# Fitting an antibody to the strands of a DUF1659 protein

How does an antibody grip a surface where charged and oily side chains lie side by side? The site on this DUF1659 domain-containing protein from Bacillaceae consists mostly of strands, mixing lysine and arginine with valine and aromatic rings. A binder has to cover the nonpolar parts while leaving the charges with partners or water.

Target: MAISNPFDTNVQLVFDAGVDGEGKPVFKKRTYSNFKTDSTPDQIYQVAQALSSLNNLPLYSVQRVDKHEIVE

Starting antibody Fv: VH: QVQLVQSGGGLVQPGGSLRVSCAASGFTLSDYYMDWVRQAPGKGFEWVGRSRNKASNYTTEYAASVRGRFTISRHTSEDLLYLELNTVKTEDTAVYFCARMQKDSFGPGFPLTGLDIWGQGTMVTVSS VL: DIQMTQSPSSVSASVGDRVIITCRASQGDGIDVAWYQQKPGRAPRLLIYDAITLQSGVPSRFSGRGSGTEFTLTINSLQPEDFATYYCQQNDDLPLTFGGGTKVEIK

Predicted structure:
């Protein structure tokens, strides 16, 4: 029976950076590696909110990207 | 096949002018932001400028080192991008690349991720 | 302007080795990064965008990591075709700026 072992967790944040001079939305993307593979959604969201407050930009999106090794 | 094919360039005297062209095929040029990036011989890269897409009215931005001397323009019906180099200096000697800014597939409003298609490069030599 | 500092400037390695290239931004609370490969006499090739996302057609031995202002490109099993110079680039603010490059030489 094969099992899936997570070994790398990355978080990508998108912040709302307002609009440009033509009224189109502007976003900033940030990637953070080094999250523990057992991080919970609540823990990740708390970190994202702290980063949002530091850069003073509203949080638009939080995405989690995991890599897994498939072993038998 | 998506590609950018460049032409123009060559030798020019300081204070002179020339134009480098970039022809798109396999995609609709008007949908994309397009950048010019240069590489001096044996050196790294310097961003030269950007032409935004049709939705952004083809507005342009320039690096401080070329602002007022270089002009980026498009021939909208022919899928052509131009870089006009005016009042050139010896420090403008470089290989000039046109490059397409990849659209972000994450969601609407995220057009900028990386330069995914590059022209082959055009050498411009500024020398007496 | 955001300055990108890339290290090492060169590395000599054998086929099968793991190579790690580091890129740091001079400013701020974070940046977004792309990585490029350039072979002599050729245009650069996009490898990775948004710090970790592999461009279509790029071998999976290439990977990206990073947080805040420090990012790495890893080649997990160096192949003969990986002889090239590698560049990081921030796409967060104009002007776009590039690292100084890392030349990878294969023995």
């Amino acid at each position: 029976m094969a099992i899936s072992n997570p070994f790398d967790t990355n978080v990508q944040l998108v912040f709302d950076a307002g609009v440009d001079g033509e009224g189109k939305p502007v976003f900033k993307k940030r990637t953070y590696s080094n999250f523990k593979t057992d991080s919970t959604p609540d823990q990740i969201y708390q970190v994202a909110q702290a980063l949002s407050s530091l850069n003073n930009l509203p949080l638009y999106s939080v995405q989690r990207v995991d890599k897994h090794e498939i072993v038998e | 096949q998506v590609q950018l094919v460049q032409s123009g360039g060559g030798l020019v005297q300081p204070g002179g002018s020339l134009r480098v062209s970039c022809a798109a095929s396999g995609f609709t040029l008007s949908d994309y932001y397009m950048d010019w990036v240069r590489q001096a011989p044996g050196k790294g890269f310097e961003w030269v400028g950007r032409s935004r897409n049709k939705a952004s009215n083809y507005t342009t931005e320039y690096a401080a080192s070329v602002r007022g001397r270089f002009t980026i323009s498009r021939h909208t019906s022919e899928d052509l991008l131009y870089l006009e180099l005016n009042t050139v200096k010896t420090e403008d000697t470089a290989v000039y690349f046109c490059a397409r800014m990849q659209k972000d597939s994450f969601g609407p409003g995220f057009p900028l991720t990386g330069l995914d298609i590059w022209g082959q490069g055009t050498m411009v030599t500024v020398s007496s | 302007d955001i300055q990108m500092t890339q290290s090492p400037s060169s590395v000599s390695a054998s086929v099968g080795d793991r190579v790690i290239i580091t890129c740091r931004a001079s400013q701020g609370d974070g940046i977004d990064v792309a990585w490029y490969q350039q072979k002599p006499g050729r245009a650069p090739r996009l490898l990775i965008y948004d710090a970790i996302t592999l461009q279509s057609g790029v071998p999976s031995r290439f990977s990206g990591r990073g947080s805040g202002t420090e990012f790495t490109l890893t080649i997990n099993s160096l192949q003969p075709e990986d002889f090239a110079t590698y560049y990081c680039q921030q796409n967060d603010d104009l002007p776009l700026t590039f690292g100084g490059g890392t030349k990878v030489e294969i023995k």

Nothing here is measured: structures and outcomes alike are computed. H: and L: mark the binder's heavy and light chains, each numbered sequentially, and residues without a prefix belong to the target. Each variant is built on and compared with the working design, the best so far.

## 1. H:P108S/L:D92E

What comes of a serine in CDR-H3 and a longer acid in CDR-L3?

Result: The variant is predicted to bind much more weakly. Position H:108 goes from grazing F27 to grazing P25, V26 and F27, and L:E92 keeps the salt bridge to R30. H:F106 gains contact with F27 and Y60, while L:D50 loses its hydrogen bond to Q12 and its packing against K29. This pair alone cannot show which edit is responsible.

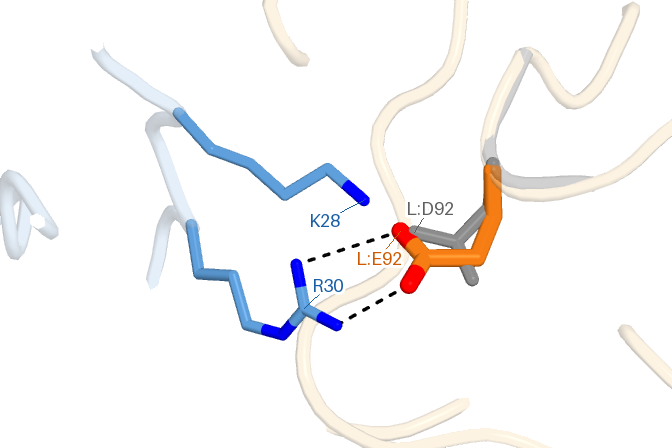
L:D92E near K28 and R30, with the old side chain gray, the new one orange and target residues blue. Here and below, any dashes link polar atoms that lie close in one sampled model; the text follows the consensus of the predictions, so the two can differ.

## 2. H:P108S

What does the serine do by itself?

Result: Predicted affinity is far lower. H:P108 only brushes F27, yet without it the complex cannot be modelled with confidence. Proline restricts the backbone, so it may help hold CDR-H3 in shape.

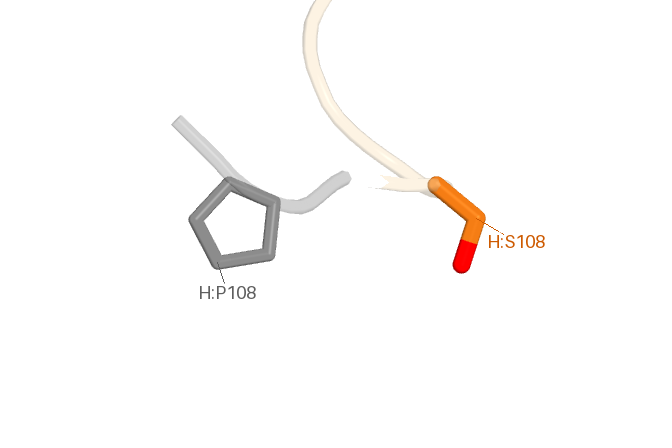
H:P108S laid onto the earlier pose, with no target residue close enough to draw.

## 3. H:K103A/H:P108S

What if a nearby CDR-H3 lysine also becomes alanine?

Result: This variant ranks far lower. Position H:103 has no steady target contact before or after, H:S108 just reaches P25, and L:S67 loses its hydrogen bond to the S33 backbone. Removing the charge does not make up for the serine.

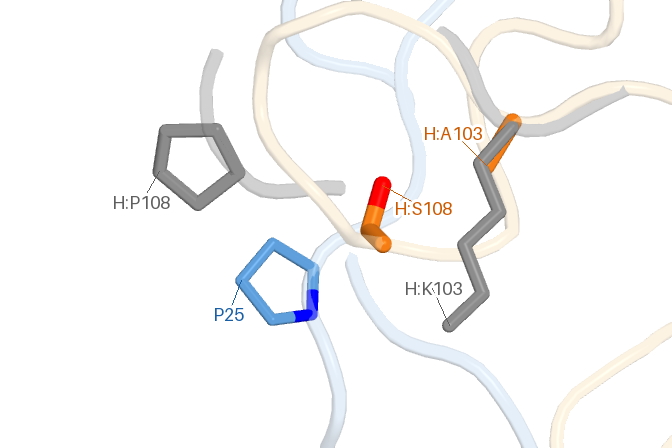
H:K103A/H:P108S, shown with target P25.

## 4. H:N57L/H:F110Y

How do a leucine in CDR-H2 and an added hydroxyl in CDR-H3 fare?

Result: The pair is predicted to be strongly deleterious. H:N57 skims E22 and H:F110 rests against V14, but neither replacement holds a steady contact. A hydroxyl may be unwelcome beside nonpolar valine, although the edits are not tested apart.

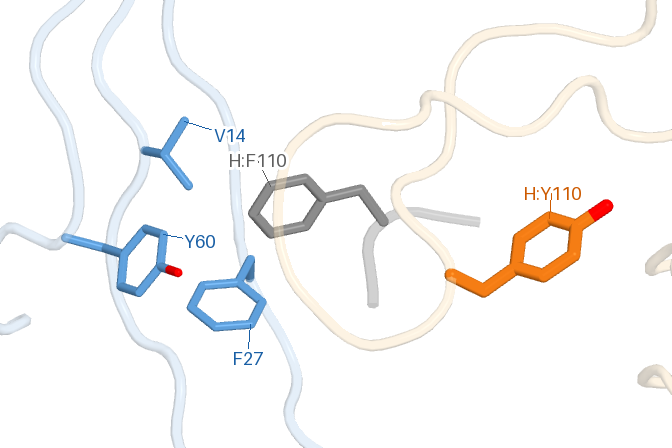
H:F110Y, shown with target V14, F27 and Y60.

## 5. L:D32E/L:I52L

What happens with two conservative swaps in CDR-L1 and CDR-L2?

Result: Predicted binding is much weaker, and no reliable placement emerges. L:D32 originally lies against K29, and L:I52 nestles among N10, Q12, T31 and V65. A longer acid or a differently branched side chain could each disturb a close fit.

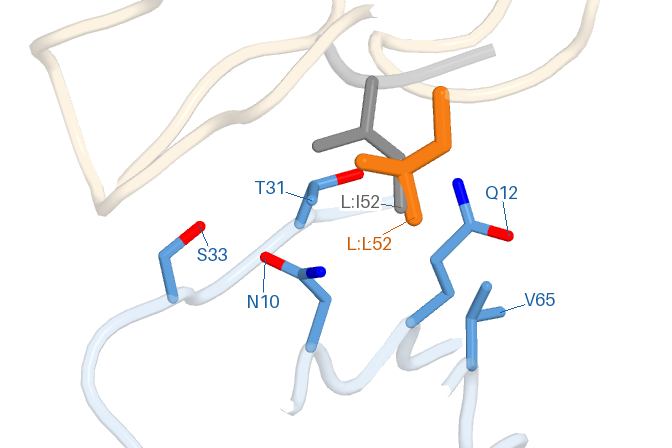
L:I52L, shown with target N10, Q12, T31, S33 and V65.

## 6. L:D92E

What does the longer CDR-L3 acid do alone?

Result: It ranks lower. Glutamate keeps the R30 salt bridge and adds one to K28. Nearby, L:D29 gains contact with Y32 and L:G30 trades its hydrogen bond to R30 for one to T31, while L:S67 loses its hold on Y32 and the S33 backbone. In this setting, the added ion pair apparently does not repay the rearrangement.

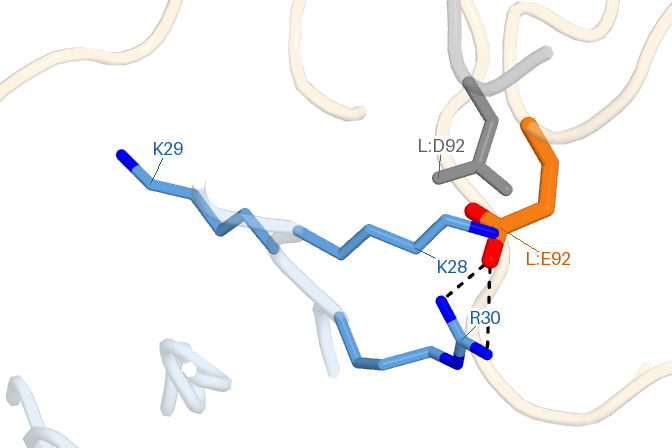
L:D92E, shown with target K28, K29 and R30.

## 7. L:D32P/L:D92Y

Can proline and tyrosine stand in for two light-chain acids?

Result: Predicted affinity is far lower, and the binding position becomes uncertain. The edits remove the acid lying against K29 and the one paired with R30. Lost charge complementarity is a plausible cause, as is proline bending CDR-L1.

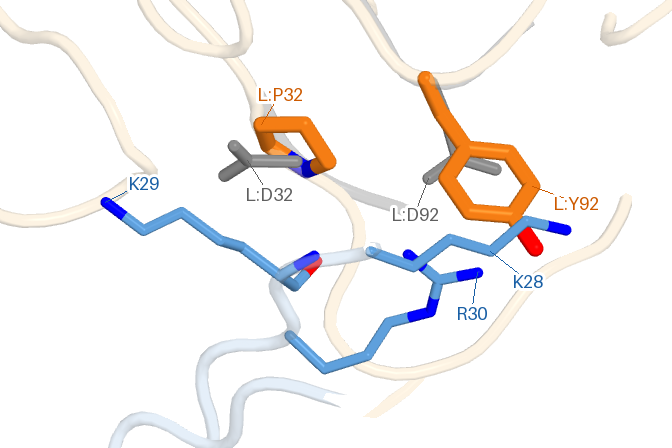
L:D32P/L:D92Y laid onto the earlier pose, with target K28, K29 and R30.

## 8. L:G30D/L:I31S

What if CDR-L1 gains an acid and a serine beside the basic strand?

Result: The variant ranks far lower and has no dependable modelled complex. L:G30 originally hydrogen-bonds to R30 through its backbone, while L:I31 lightly touches K29 and R30. Despite the attractive charge, the loop may need glycine's flexibility or isoleucine's bulk.

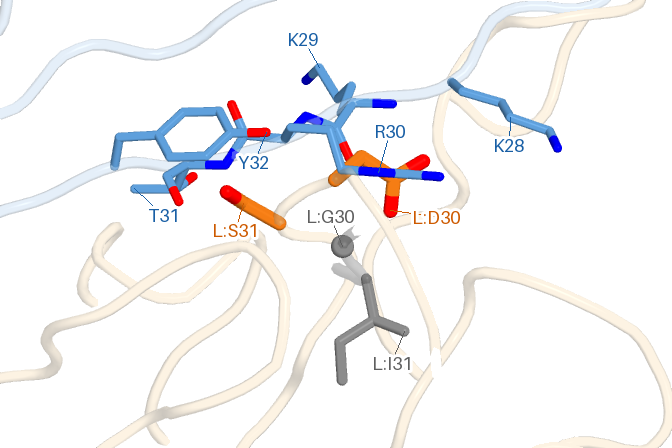
L:G30D/L:I31S laid onto the earlier pose, with target K28 through Y32.

## 9. H:S56D

How does an aspartate fare in CDR-H2, near a target lysine?

Result: The edit is predicted to be strongly deleterious here, leaving the docking unresolved. H:S56 makes only glancing contact with K24, which does little to explain the drop. The target's nearby acids, D20 and E22, might repel the new charge in this arrangement of the loop.

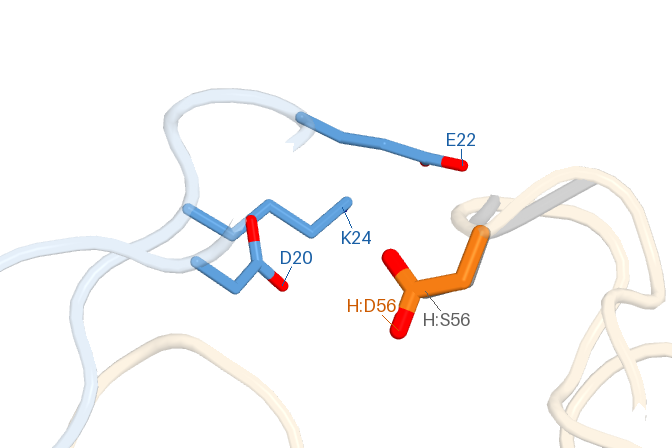
H:S56D laid onto the earlier pose, with target D20, E22 and K24.

## 10. H:F106Y/L:I31E

What follows when nonpolar residues in CDR-H3 and CDR-L1 become more polar?

Result: The variant is predicted to bind much more weakly, with no trustworthy geometry. H:F106 originally leans on Q63, and L:I31 sits at the edge of K29 and R30. Both variants replacing L:I31 rank far lower, hinting at a structural role, but each carries another edit.

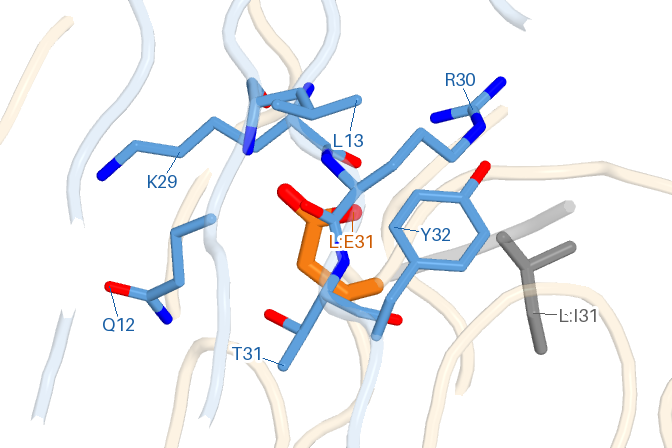
L:I31E laid onto the earlier pose, with target Q12, L13 and K29 through Y32.

## 11. H:P111I

What does isoleucine do in place of another CDR-H3 proline?

Result: The variant is predicted to bind more tightly and becomes the working design. H:P111 has no steady target contact, whereas isoleucine settles against F27 and K29. Its branched hydrocarbon suits both an aromatic ring and the nonpolar stem of a lysine. H:F106 also gains F27 and Y60, and H:P108 gains P25, suggesting that the whole loop sits better.

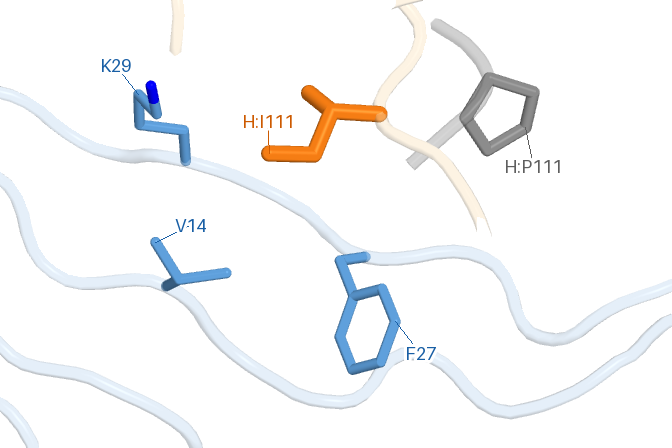
H:P111I, shown with target V14, F27 and K29.

## 12. L:D92E

How does the longer acid behave with H:I111 present?

Result: It is now predicted to be neutral and is not kept. Both acids form a salt bridge with R30 and a backbone hydrogen bond to K28. L:G30 gains a backbone bond to T31, while H:F106 loses Q63. The earlier penalty seems to depend on the surrounding interface.

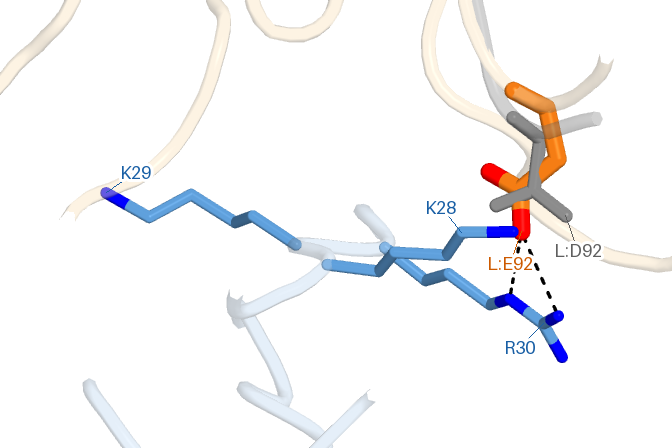
L:D92E, shown with target K28, K29 and R30.

## 13. H:F106K/L:I52K

What happens with lysines at two hydrophobic contact positions?

Result: Predicted affinity is far lower, and no convincing complex forms. In the working design, H:F106 covers V14, F27, Y60, S61 and Q63, and L:I52 meets N10, T31 and V65. Neither patch offers an acid, so burying lysine at either is probably costly.

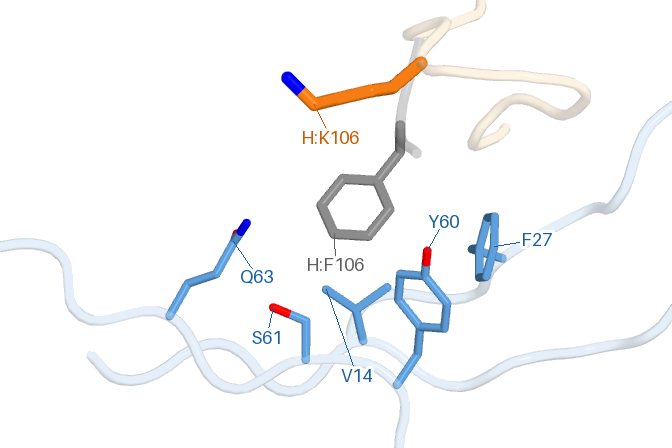
H:F106K laid onto the earlier pose, with target V14, F27, Y60, S61 and Q63.

## 14. H:A55N/H:S56D

What if the CDR-H2 aspartate comes with a neighboring asparagine?

Result: The pair ranks higher, and both edits join the working design. H:A55 has a backbone hydrogen bond to G23, and H:S56 skirts D20 and G23. Now H:N55 hydrogen-bonds to D20, lies against D20 and E22, and pairs its backbone with G21. H:D56 also bonds to the G21 backbone.

An uncharged amide is a natural donor for this acidic turn. Since H:S56D alone is predicted to hurt the starting design, its fit here may depend on H:N55, H:I111 or both.

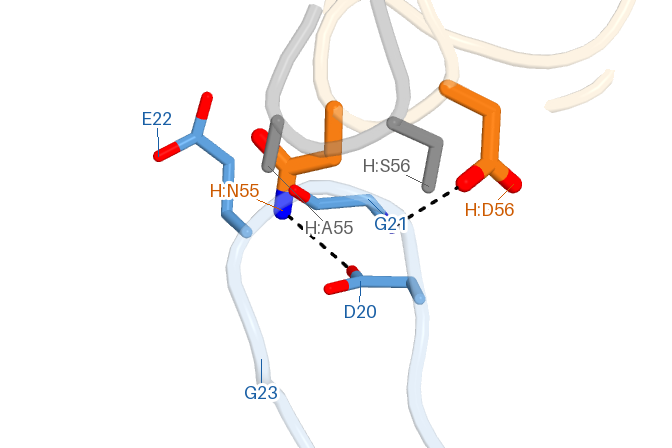
H:A55N/H:S56D, shown with target D20, G21, E22 and G23.

## 15. H:N55L/H:P108A

How do leucine in CDR-H2 and alanine in CDR-H3 compare?

Result: Predicted binding is weaker. Leucine still touches E22 but loses the hydrogen bonds to D20 and G21. Alanine keeps P25 but gives up the proline's contact with F27. Either loss could explain the decline.

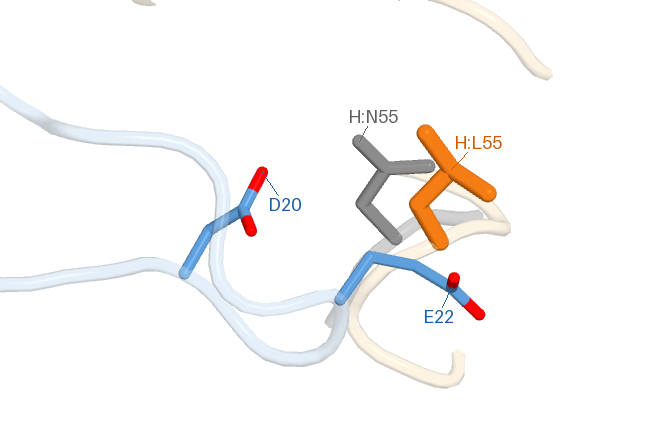
H:N55L, shown with target D20 and E22.

## 16. H:G109P/L:D50N

What comes of stiffening CDR-H3 while neutralizing a CDR-L2 acid?

Result: Predicted affinity is about the same, so the working design stays. H:G109 only grazes the target, whereas proline presses against F27 and Y60. L:N50 loses the K29 salt bridge but still touches K29 and adds a backbone bond to Q12. In CDR-H2, H:N55 lets go of D20 and E22, while salt bridges appear from H:R52 to D20 and from H:D56 to K24. Gains and losses may cancel.

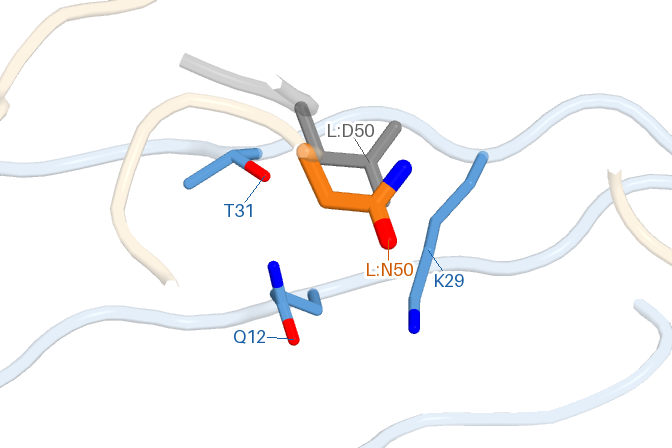
L:D50N, shown with target Q12, K29 and T31.

## 17. H:G109Y/H:L112W

What do two large aromatic side chains do in CDR-H3?

Result: The variant ranks far lower. Tyrosine turns glycine's faint contacts with P25 and F27 into close ones, but tryptophan loses leucine's light touch on F27. H:F106 loses S61 and Q63, and H:N55 no longer lies against D20. The combined bulk may displace neighboring residues.

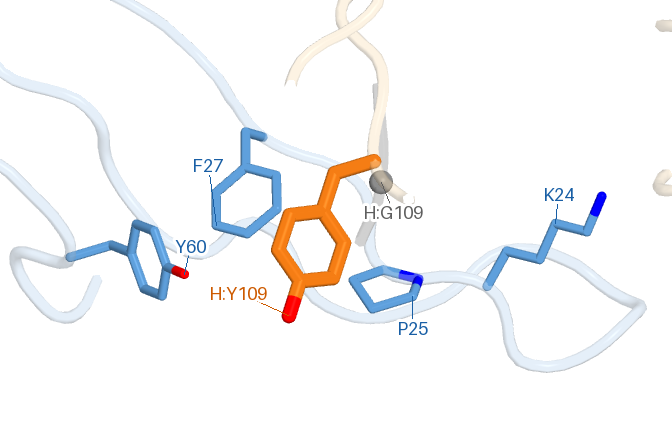
H:G109Y, shown with target K24, P25, F27 and Y60.

## Which design ranks highest?

The best design carries H:A55N/H:S56D/H:P111I. It ranks far higher than the start, and its interface is predicted with confidence.

Final sequence: VH: QVQLVQSGGGLVQPGGSLRVSCAASGFTLSDYYMDWVRQAPGKGFEWVGRSRNKNDNYTTEYAASVRGRFTISRHTSEDLLYLELNTVKTEDTAVYFCARMQKDSFGPGFILTGLDIWGQGTMVTVSS VL: DIQMTQSPSSVSASVGDRVIITCRASQGDGIDVAWYQQKPGRAPRLLIYDAITLQSGVPSRFSGRGSGTEFTLTINSLQPEDFATYYCQQNDDLPLTFGGGTKVEIK

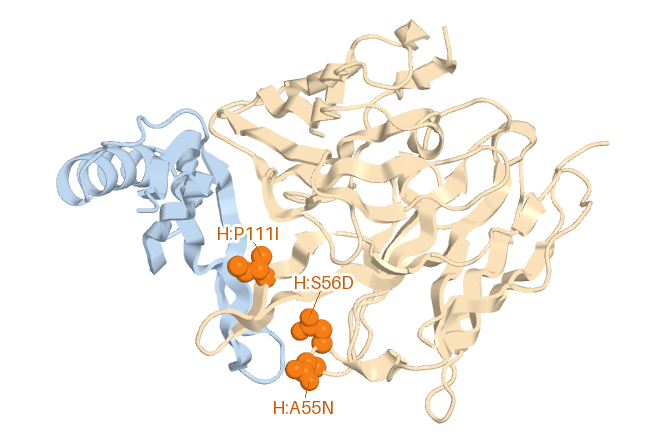
The final complex, with the target pale blue, the binder pale orange and side chains that differ from the start as orange spheres.

## What does this target want from a binder?

The predictions favor a nonpolar CDR-H3 around F27: phenylalanine at H:106, proline at H:108 and isoleucine at H:111, with H:F110 pairing its backbone with P25 and F27. At the acidic D20–E22 turn, they favor hydrogen-bonding partners, supplied by H:N55 and H:D56 together.

In the light chain, the favored design sets acids against the basic strand, with L:D29 and L:D92 at R30 and L:D50 at K29, though the last can become asparagine alongside H:G109P at no net predicted cost. L:I52 covers N10, Q12, T31 and V65. The framework contributes too: L:R65 pairs with D8, and L:G66 hydrogen-bonds to S33.

The clearest edits to avoid are serine at H:108 and, on the starting design, a lone aspartate at H:56. Paired edits also caution against polar replacements for H:F106, H:F110, L:I31 or L:I52, and against crowding CDR-H3 with large rings. Extra salt bridges alone do not ensure higher predicted affinity.